# Side-chain changes in a minibinder against an IrrE N-terminal-like protein

The target is an IrrE N-terminal-like domain-containing protein from Actinomycetota.

Target sequence: MISALLSRKRQVEIEESIIEMFQDFGIKPTYPMSIQRTAEILGIKVVPYSSLSDEERVMAYAASSDAFHIRTSNFMDIRIIVDDTCGAYFYRSRFSGAHELGHIWLAHKEDQPNIEEEANYFAGYFLAPHPLILTSPANTNFAEAFGVSIDCASFAYDQANSRVNEGSWRPHEQWLLEKSTWIGGGLLSQM

Starting binder sequence: MTSIEKLQRPIERAYGDVRKGDENWVTVSPPSDIPQAELHAILRRFVASLPNNPDVTVTIERR

The predicted pose of the binder on its target:
């Protein structure tokens, strides 16, 4: 149910959590964001399905058709296992990777409500943050600029426009605006 | 503070005493209605096949 989605307060908390991640680990927000490089900085291993043996891949599909993650109980070994074999949908694997990263960073547990909605919000904002949409030229192709699907870009655009009514930038939004850089969509060759 | 220590802070707040239990936790979204015991056996084999795995004990979290 869409109306059972996250409260605006929780959405802002997730946005703040993403910025805290950037600050704590010295991640420079650079768009389009790299899932692989972000995970690398965090010490999280990314294992694409295409790197698995045929037998391992069959086992991975039993776990998920998109992505899943494995961690040791002491969190010394964290891996995101992500399906990159859907060829025509490079942007899907990027969103799936960001979605799993959201589960890990937000410390989601099986018994918490709305964890899929939270991971989706995390992924969408991580890849296509609203302050960058609102300060970009009106004719910007956000799908290309952020390396996301047209649907993802459209969703982010609508959310960003709803944010306009909230007034001045919050501190985490100001920080993002001050620190963000663009490398151009033509350089995006990996997740 | 190391990258792992920084990552563990929000996780430790949520999980408290996870370190006493199973060594590998697998969080999954199975696309089919697979019996839990069969899924567990599959995921145990998958975890065992990964490099640098200190323990093959597996706990499954569904989401």
């Amino acid at each position: 149910m869409i109306s059972a989605l996250l409260s605006r307060k929780r959405q802002v908390e997730i946005e703040e959590s993403i910025i805290e991640m950037f600050q704590d680990f010295g991640i420079k927000p650079t768009y389009p964001m790299s899932i692989q490089r972000t995970a690398e900085i965090l010490g999280i291993k990314v294992v694409p399905y295409s790197s698995l043996s045929d037998e391992e891949r069959v086992m991975a599909y039993a776990a998920s058709s998109d992505a899943f993650h494995i961690r040791t109980s002491n969190f010394m070994d964290i891996r995101i296992i992500v399906d990159d074999t859907c060829g025509a949908y490079f942007y899907r694997s990027r969103f799936s990777g960001a979605h799993e990263l959201g589960h890990i960073w937000l410390a989601h547990k099986e018994d918490q409500p709305n964890i899929e909605e939270e991971a989706n919000y995390f992924a969408g904002y991580f890849l296509a943050p609203h302050p960058l949409i609102l300060t970009s030229p009106a004719n910007t192709n956000f799908a290309e600029a952020f390396g996301v699907s047209i649907d993802c870009a459209s969703f982010a655009y609508d959310q960003a426009n709803s944010r306009v009514n909230e007034g001045s930038w919050r501190p985490h939004e100001q920080w993002l605006l001050e620190k963000s850089t663009w490398i151009g969509g033509g350089l995006l060759s990996q997740m | 503070m190391t990258s792992i220590e920084k990552l563990q802070r929000p996780i430790e707040r949520a999980y408290g005493d996870v370190r006493k239990g199973d060594e590998n936790w697998v969080t999954v979204s199975p696309p089919s209605d697979i019996p839990q015991a069969e899924l567990h056996a599959i995921l145990r084999r998958f975890v065992a096949s990964l490099p640098n795995n200190p323990d093959v004990t597996v706990t499954i979290e569904r989401r």

All structures and binding effects described here are computed predictions, and none is an experimental measurement.

## Round 1: R9Y and F46V

With R9Y and F46V in the binder, predicted binding is far worse than for the starting design. In that design, R9 on the binder's first helix forms a salt bridge with target D24. F46, on its second helix, rests against target L52, E56, M59, F68, I70 and I81, a largely hydrophobic patch well suited to an aromatic ring.

The variant cannot be placed reliably on the target, so its contacts are unknown. Tyrosine lacks the charge for the salt bridge, and valine probably leaves much of the patch uncovered, but the two effects cannot be separated. The starting design remains the current lead.

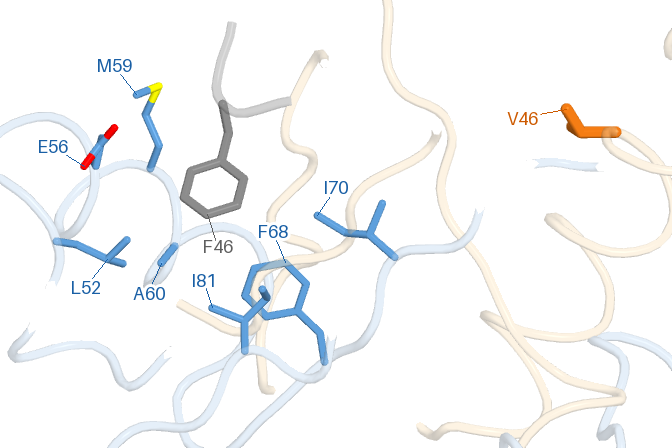
F46V laid onto the earlier pose near target L52, M59, F68, I70 and I81, with the old side chain gray, the new one orange and target residues blue. In every panel, a dashed line is a polar contact in that particular model; some don't hold up in repeat predictions, and the text doesn't count them.

## Round 2: K6Q and E23P

The predicted consequence of K6Q and E23P for complex formation is a large loss against the current lead. Binder K6, in the first helix, hydrogen bonds to the backbone of target D24 and lies against D24 and F25. Binder E23, in a loop, shares a backbone hydrogen bond with target S73.

No dependable complex emerges for the variant. Glutamine removes a positive charge beside an acidic residue, while the proline ring may distort the loop. Either could account for the loss, and neither is kept.

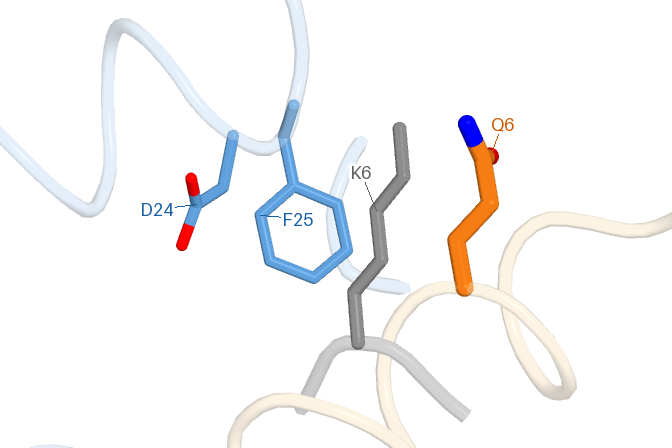
Binder change K6Q with target D24 and F25.

## Round 3: T27S and E61R

T27S and E61R leave the binder's modelled hold on the target looser than that of the current lead. T27, on the binder's first strand, engages target H69 through backbone pairing, a further hydrogen bond and packing. E61, on the second strand, forms a salt bridge with target R71 but also lies near the like charge of target E110.

The variant's position on the target is uncertain. Serine keeps the hydroxyl but gives up a methyl group. Arginine might relieve repulsion from E110, at the price of facing positive R71. The cost cannot be assigned to one change, and both are dropped.

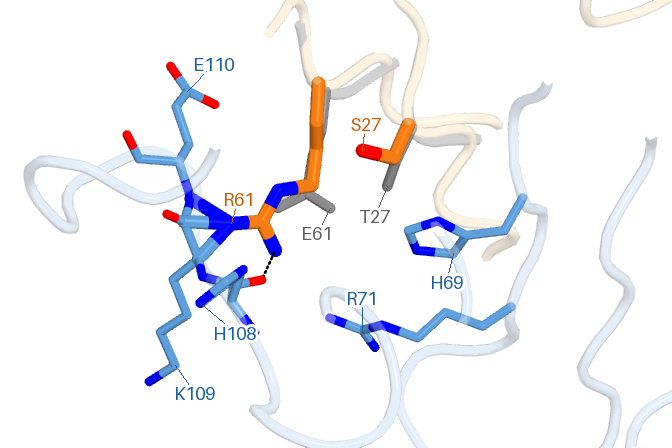
Binder changes T27S and E61R with target H69, R71 and E110.

## Round 4: P31L and R63Y

For P31L and R63Y, the predicted binding verdict is strongly unfavorable. Binder P31 sits in a loop against target S64. R63, the binder's last residue, forms salt bridges with target E100 and E116, hydrogen bonds to the backbone of A67 and leans on H103.

There is no trustworthy arrangement from which to read new contacts. Tyrosine cannot supply the positive charge that complements this acidic site, which is a plausible cause, although leucine may also unsettle a loop stiffened by proline. The current lead stands.

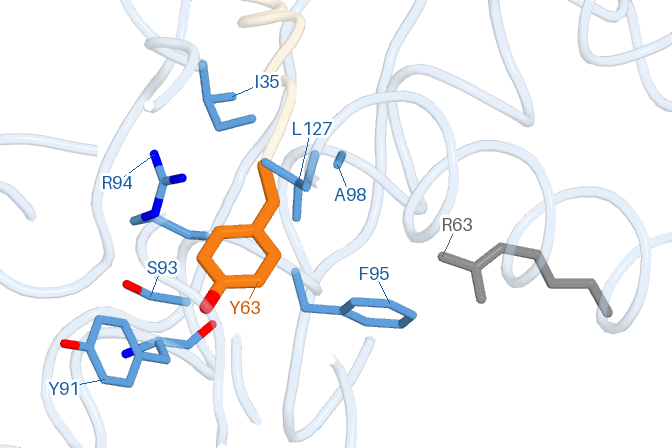
Binder change R63Y laid onto the earlier pose, with target I35, Y91, R94, F95 and L127 among the residues drawn.

## Round 5: P30Y and R63V

P30Y and R63V together are predicted to bind far worse than the current lead. Binder P30, at the end of the first strand, only grazes target A62 and A63, and tyrosine may be too bulky there. Valine at binder position 63 has neither the reach nor the charge to pair with target E100 and E116.

The variant has no well-defined binding mode and is set aside. Both replacements of R63 accompany large losses, which suggests that the arginine matters, though neither is tested alone.

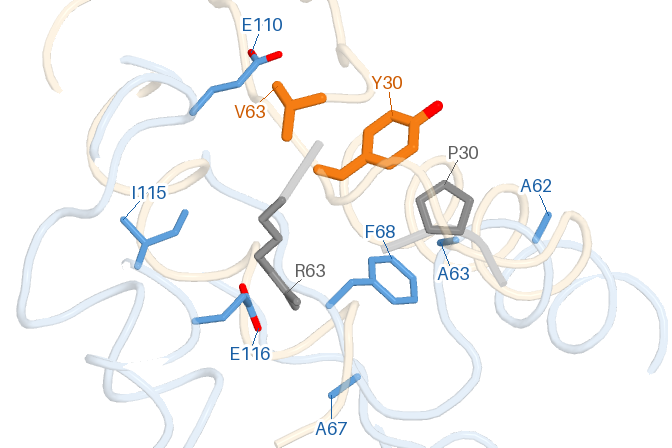
Binder changes P30Y and R63V laid onto the earlier pose, with target A62, A63, A67, I115 and E116.

## Round 6: P31I and S49A

With P31I and S49A in the binder, computed binding worsens sharply. S49, on the binder's second helix, touches target E56 and hydrogen bonds to it, and alanine lacks the hydroxyl for that bond. Isoleucine replaces the compact proline beside target S64 with a branched side chain that may alter the loop's shape.

These explanations remain tentative because the variant does not settle convincingly on the target. Neither change is carried forward.

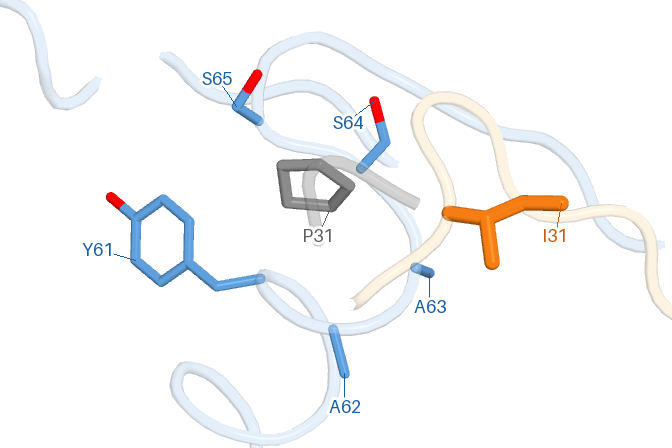
Binder change P31I laid onto the earlier pose, with target residues Y61 through S65.

## Round 7: F46A

The expected effect of F46A on complex formation is a large loss. Alanine removes the binder ring that covers target L52, M59, F68, I70 and I81, and no reliable placement is found without it.

Because this change is made alone, the loss belongs to position 46. Burial of a large hydrophobic side chain probably anchors the second helix, a reading that also fits the valine variant in round 1. The current lead keeps F46.

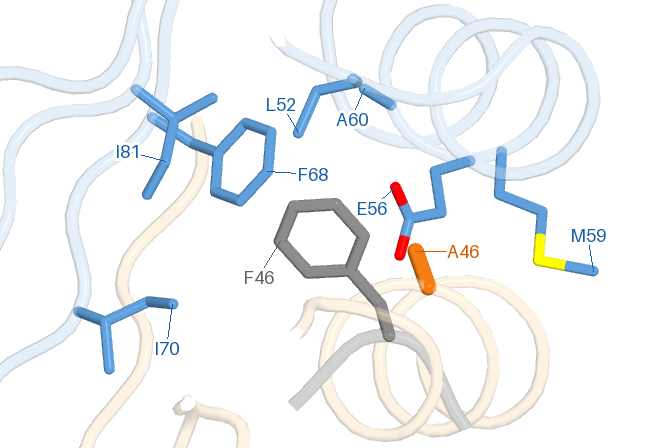
Binder change F46A with target L52, E56, M59, F68, I70 and I81.

## Round 8: P31A and R62P

P31A and R62P leave the predicted grip on the target looser than in the current lead. Binder A31 gives up the proline's contact with target S64 and only brushes A63. On the second strand, P62 rests against target E110, which R62 scarcely reached.

Elsewhere, binder I4 and V18 gain contact with target F75, and binder D22 pairs with the backbone of target N74. However, the backbone bonds from binder E23 to target S73 and from binder W25 to target R71 disappear, as does W25's packing against S73. Weaker pairing along this edge may outweigh the gains, but which change causes it is unresolved. Both are dropped.

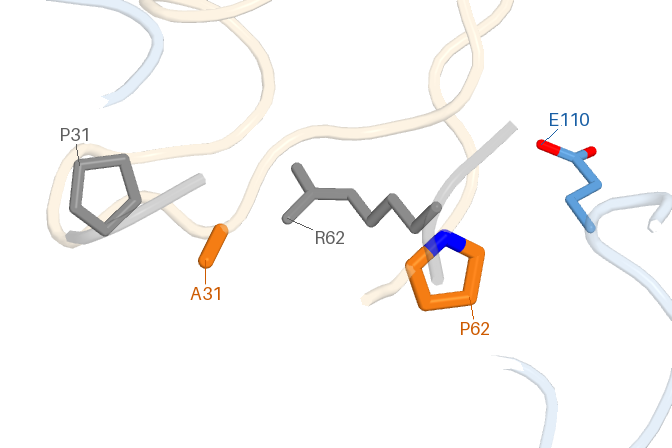
Binder changes P31A and R62P with target E110, the old binder laid onto the new pose.

## Round 9: P10R

For P10R, the predicted binding verdict is strongly favorable. P10, within the binder's first helix, makes only glancing contact with target W105. R10 lies against that tryptophan and forms a salt bridge with target E20.

Arginine suits such a site because its long side chain can cover an aromatic surface while its charged tip reaches a carboxylate. Removing proline probably also steadies the helix by restoring a backbone hydrogen bond donor. Nearby, binder I4 gains contact with target G43 and I78, and binder E5 with target M76, while the salt bridge from binder R9 to target D24 is lost. The P10R variant becomes the current lead.

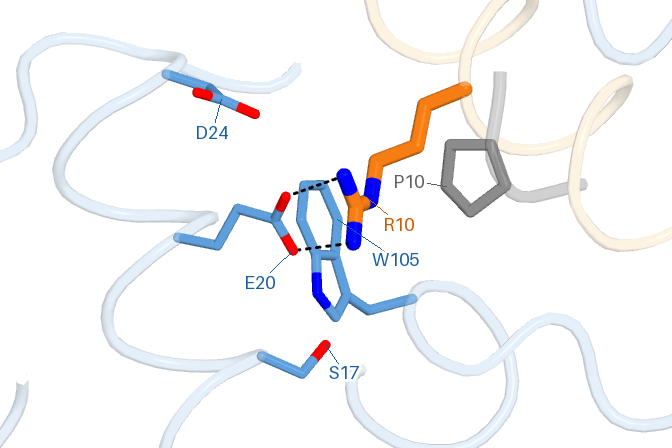
Binder change P10R with target S17, E20, D24 and W105.

## Round 10: E23Y

E23Y is predicted to bind far worse than the current lead. Binder E23 uses its backbone to hydrogen bond with target S73, whereas the tyrosine variant yields no credible docked structure.

The contacts do not explain this well, since tyrosine offers the same backbone groups. The loop may prefer an acidic side chain or accommodate rings poorly, either of which would also fit E23P in round 2. E23 is retained.

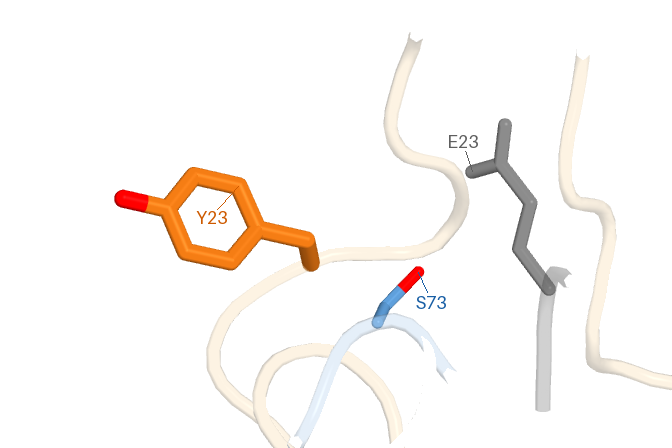
Binder change E23Y laid onto the earlier pose, with target S73.

## Round 11: Q8I and P51L

With Q8I and P51L in the binder, predicted binding improves. In the current lead, Q8 on the first helix lies against target F75 and M76. I8 keeps those partners and is plausibly a better match for their nonpolar side chains. On the second helix, L51 packs against target R79, replacing a hydrogen bond from the P51 backbone.

Backbone bonds also rearrange. Binder W25 and T27 gain pairing with target S73 and R71, respectively, while binder E23 loses its pairing with S73. The bond to target K109 passes from binder Y15 to A14, and binder E5 leaves target M76. Neither change can be credited alone, and both enter the current lead.

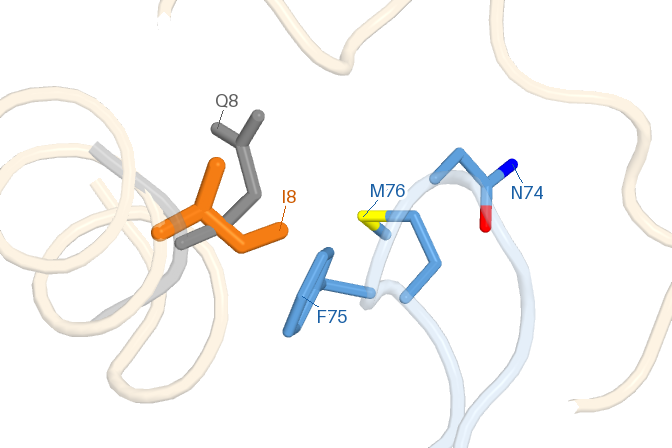
Binder change Q8I with target N74, F75 and M76.

## Round 12: W25D and P30T

The modelled consequence of W25D and P30T for complex formation is a gain. Both lie on the binder's first strand. D25 keeps the backbone bond that W25 made with target S73, suggesting that the large ring is dispensable in this arrangement. T30 hydrogen bonds to the backbone of target A63, where proline, which has no donor, only skimmed A63 and F68.

Binder S32 also gains a bond to the backbone of target A62 and contact with A63, and binder Y15 now meets target R71. The new contacts cluster near position 30, but the pair does not isolate its contribution. Both changes are carried forward.

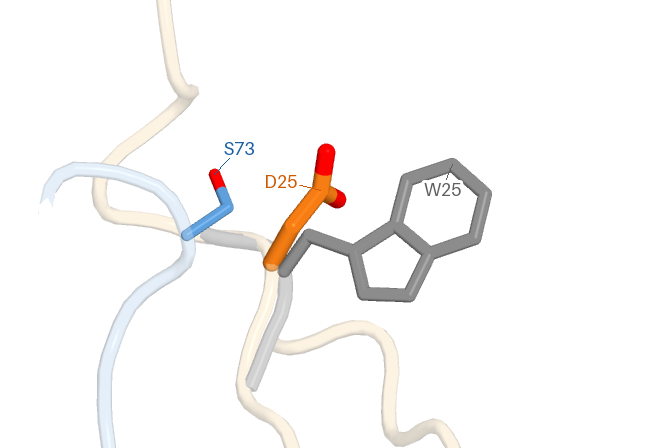
Binder change W25D with target S73.

## Round 13: E61Q

E61Q leaves the binder's predicted hold about as it was. Glutamine preserves the contact with target E110 but loses the salt bridge with target R71. Binder Y15 also stops packing against R71, and the backbone of binder R62 loses its bond to E110.

A negative charge between target R71 and E110 may bring attraction and repulsion that roughly cancel. Removing it would then cost little, whereas reversing it, as in round 3, could introduce a new repulsion. The current lead keeps E61.

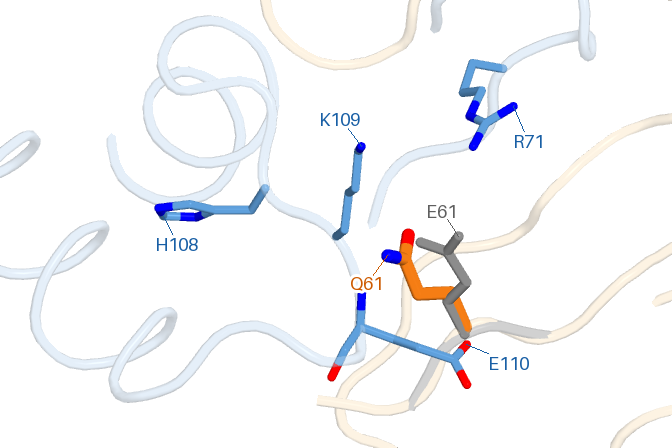
Binder change E61Q with target R71, H108, K109 and E110.

## Round 14: S29A

For S29A, the computed binding verdict is neutral. On the binder's first strand, serine and alanine both pair with the backbone of target H69 and pack against that residue, so the hydroxyl appears unnecessary. Packing between binder Y15 and target R71 is again lost without an evident penalty. The change is not adopted.

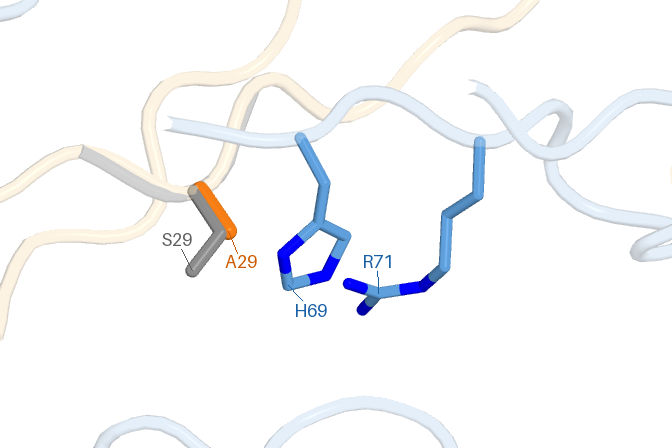
Binder change S29A with target H69 and R71.

## Round 15: E23D

E23D is predicted to make no appreciable difference to binding. In the current lead, binder E23 has only marginal contact with target T72 and N74. The shorter aspartate keeps the charge and hydrogen bonds to N74, but such a loop contact may add little if water competes for it. The current lead is unchanged.

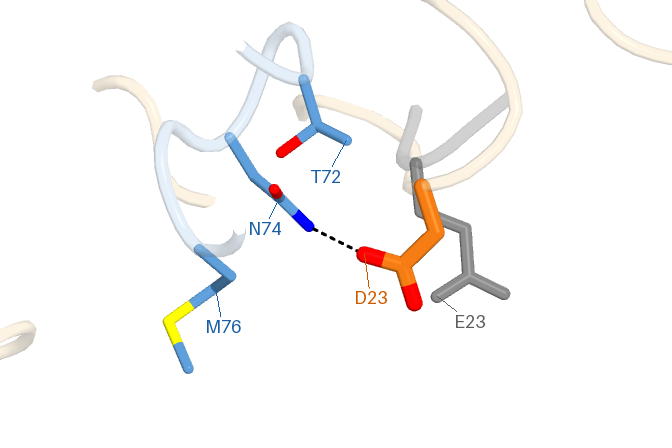
Binder change E23D with target T72, N74 and M76.

## Final design and target preferences

The best design is the round 12 variant, which carries Q8I, P10R, W25D, P30T and P51L. It is predicted to bind far better than the starting design, and its interface is modelled with confidence.

Final binder sequence: MTSIEKLIRRIERAYGDVRKGDENDVTVSTPSDIPQAELHAILRRFVASLLNNPDVTVTIERR

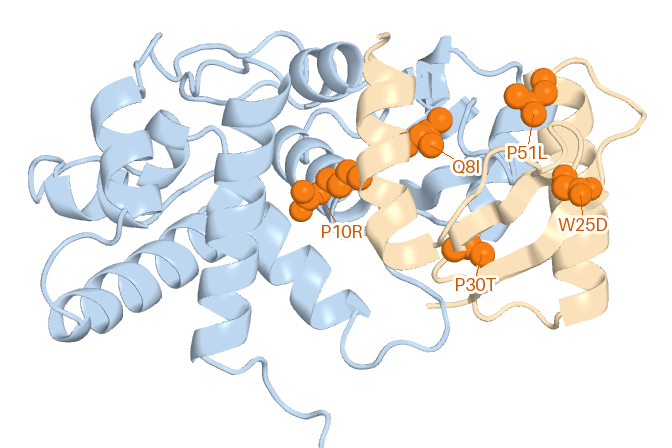
The whole final complex, with the target pale blue, the binder pale orange and side chains that differ from the start as orange spheres.

The predictions most clearly favor a large hydrophobic side chain at binder position 46, where phenylalanine covers target L52, M59, F68 and I81, and arginine at position 10, which reaches target S17, E20 and W105. Single changes support both. Paired changes also point to arginine at position 63, facing target E100 and E116. With the same caveat, they favor nonpolar side chains at binder positions 8 and 51, against target F75 and M76 and against R79, and a small hydrogen bond donor at position 30 beside target A63.

Binder positions 25, 27 and 29 pair through their backbones with target S73, R71 and H69. Side-chain identity appears flexible at 25 and 29, and the charge at binder position 61 appears optional.

The predictions disfavor shrinking binder F46, leaving proline at position 10, and placing tyrosine at position 23, where either acidic residue serves. Replacing binder R63 or P31, or introducing proline at 23, also accompanies predicted losses, although only alongside other changes.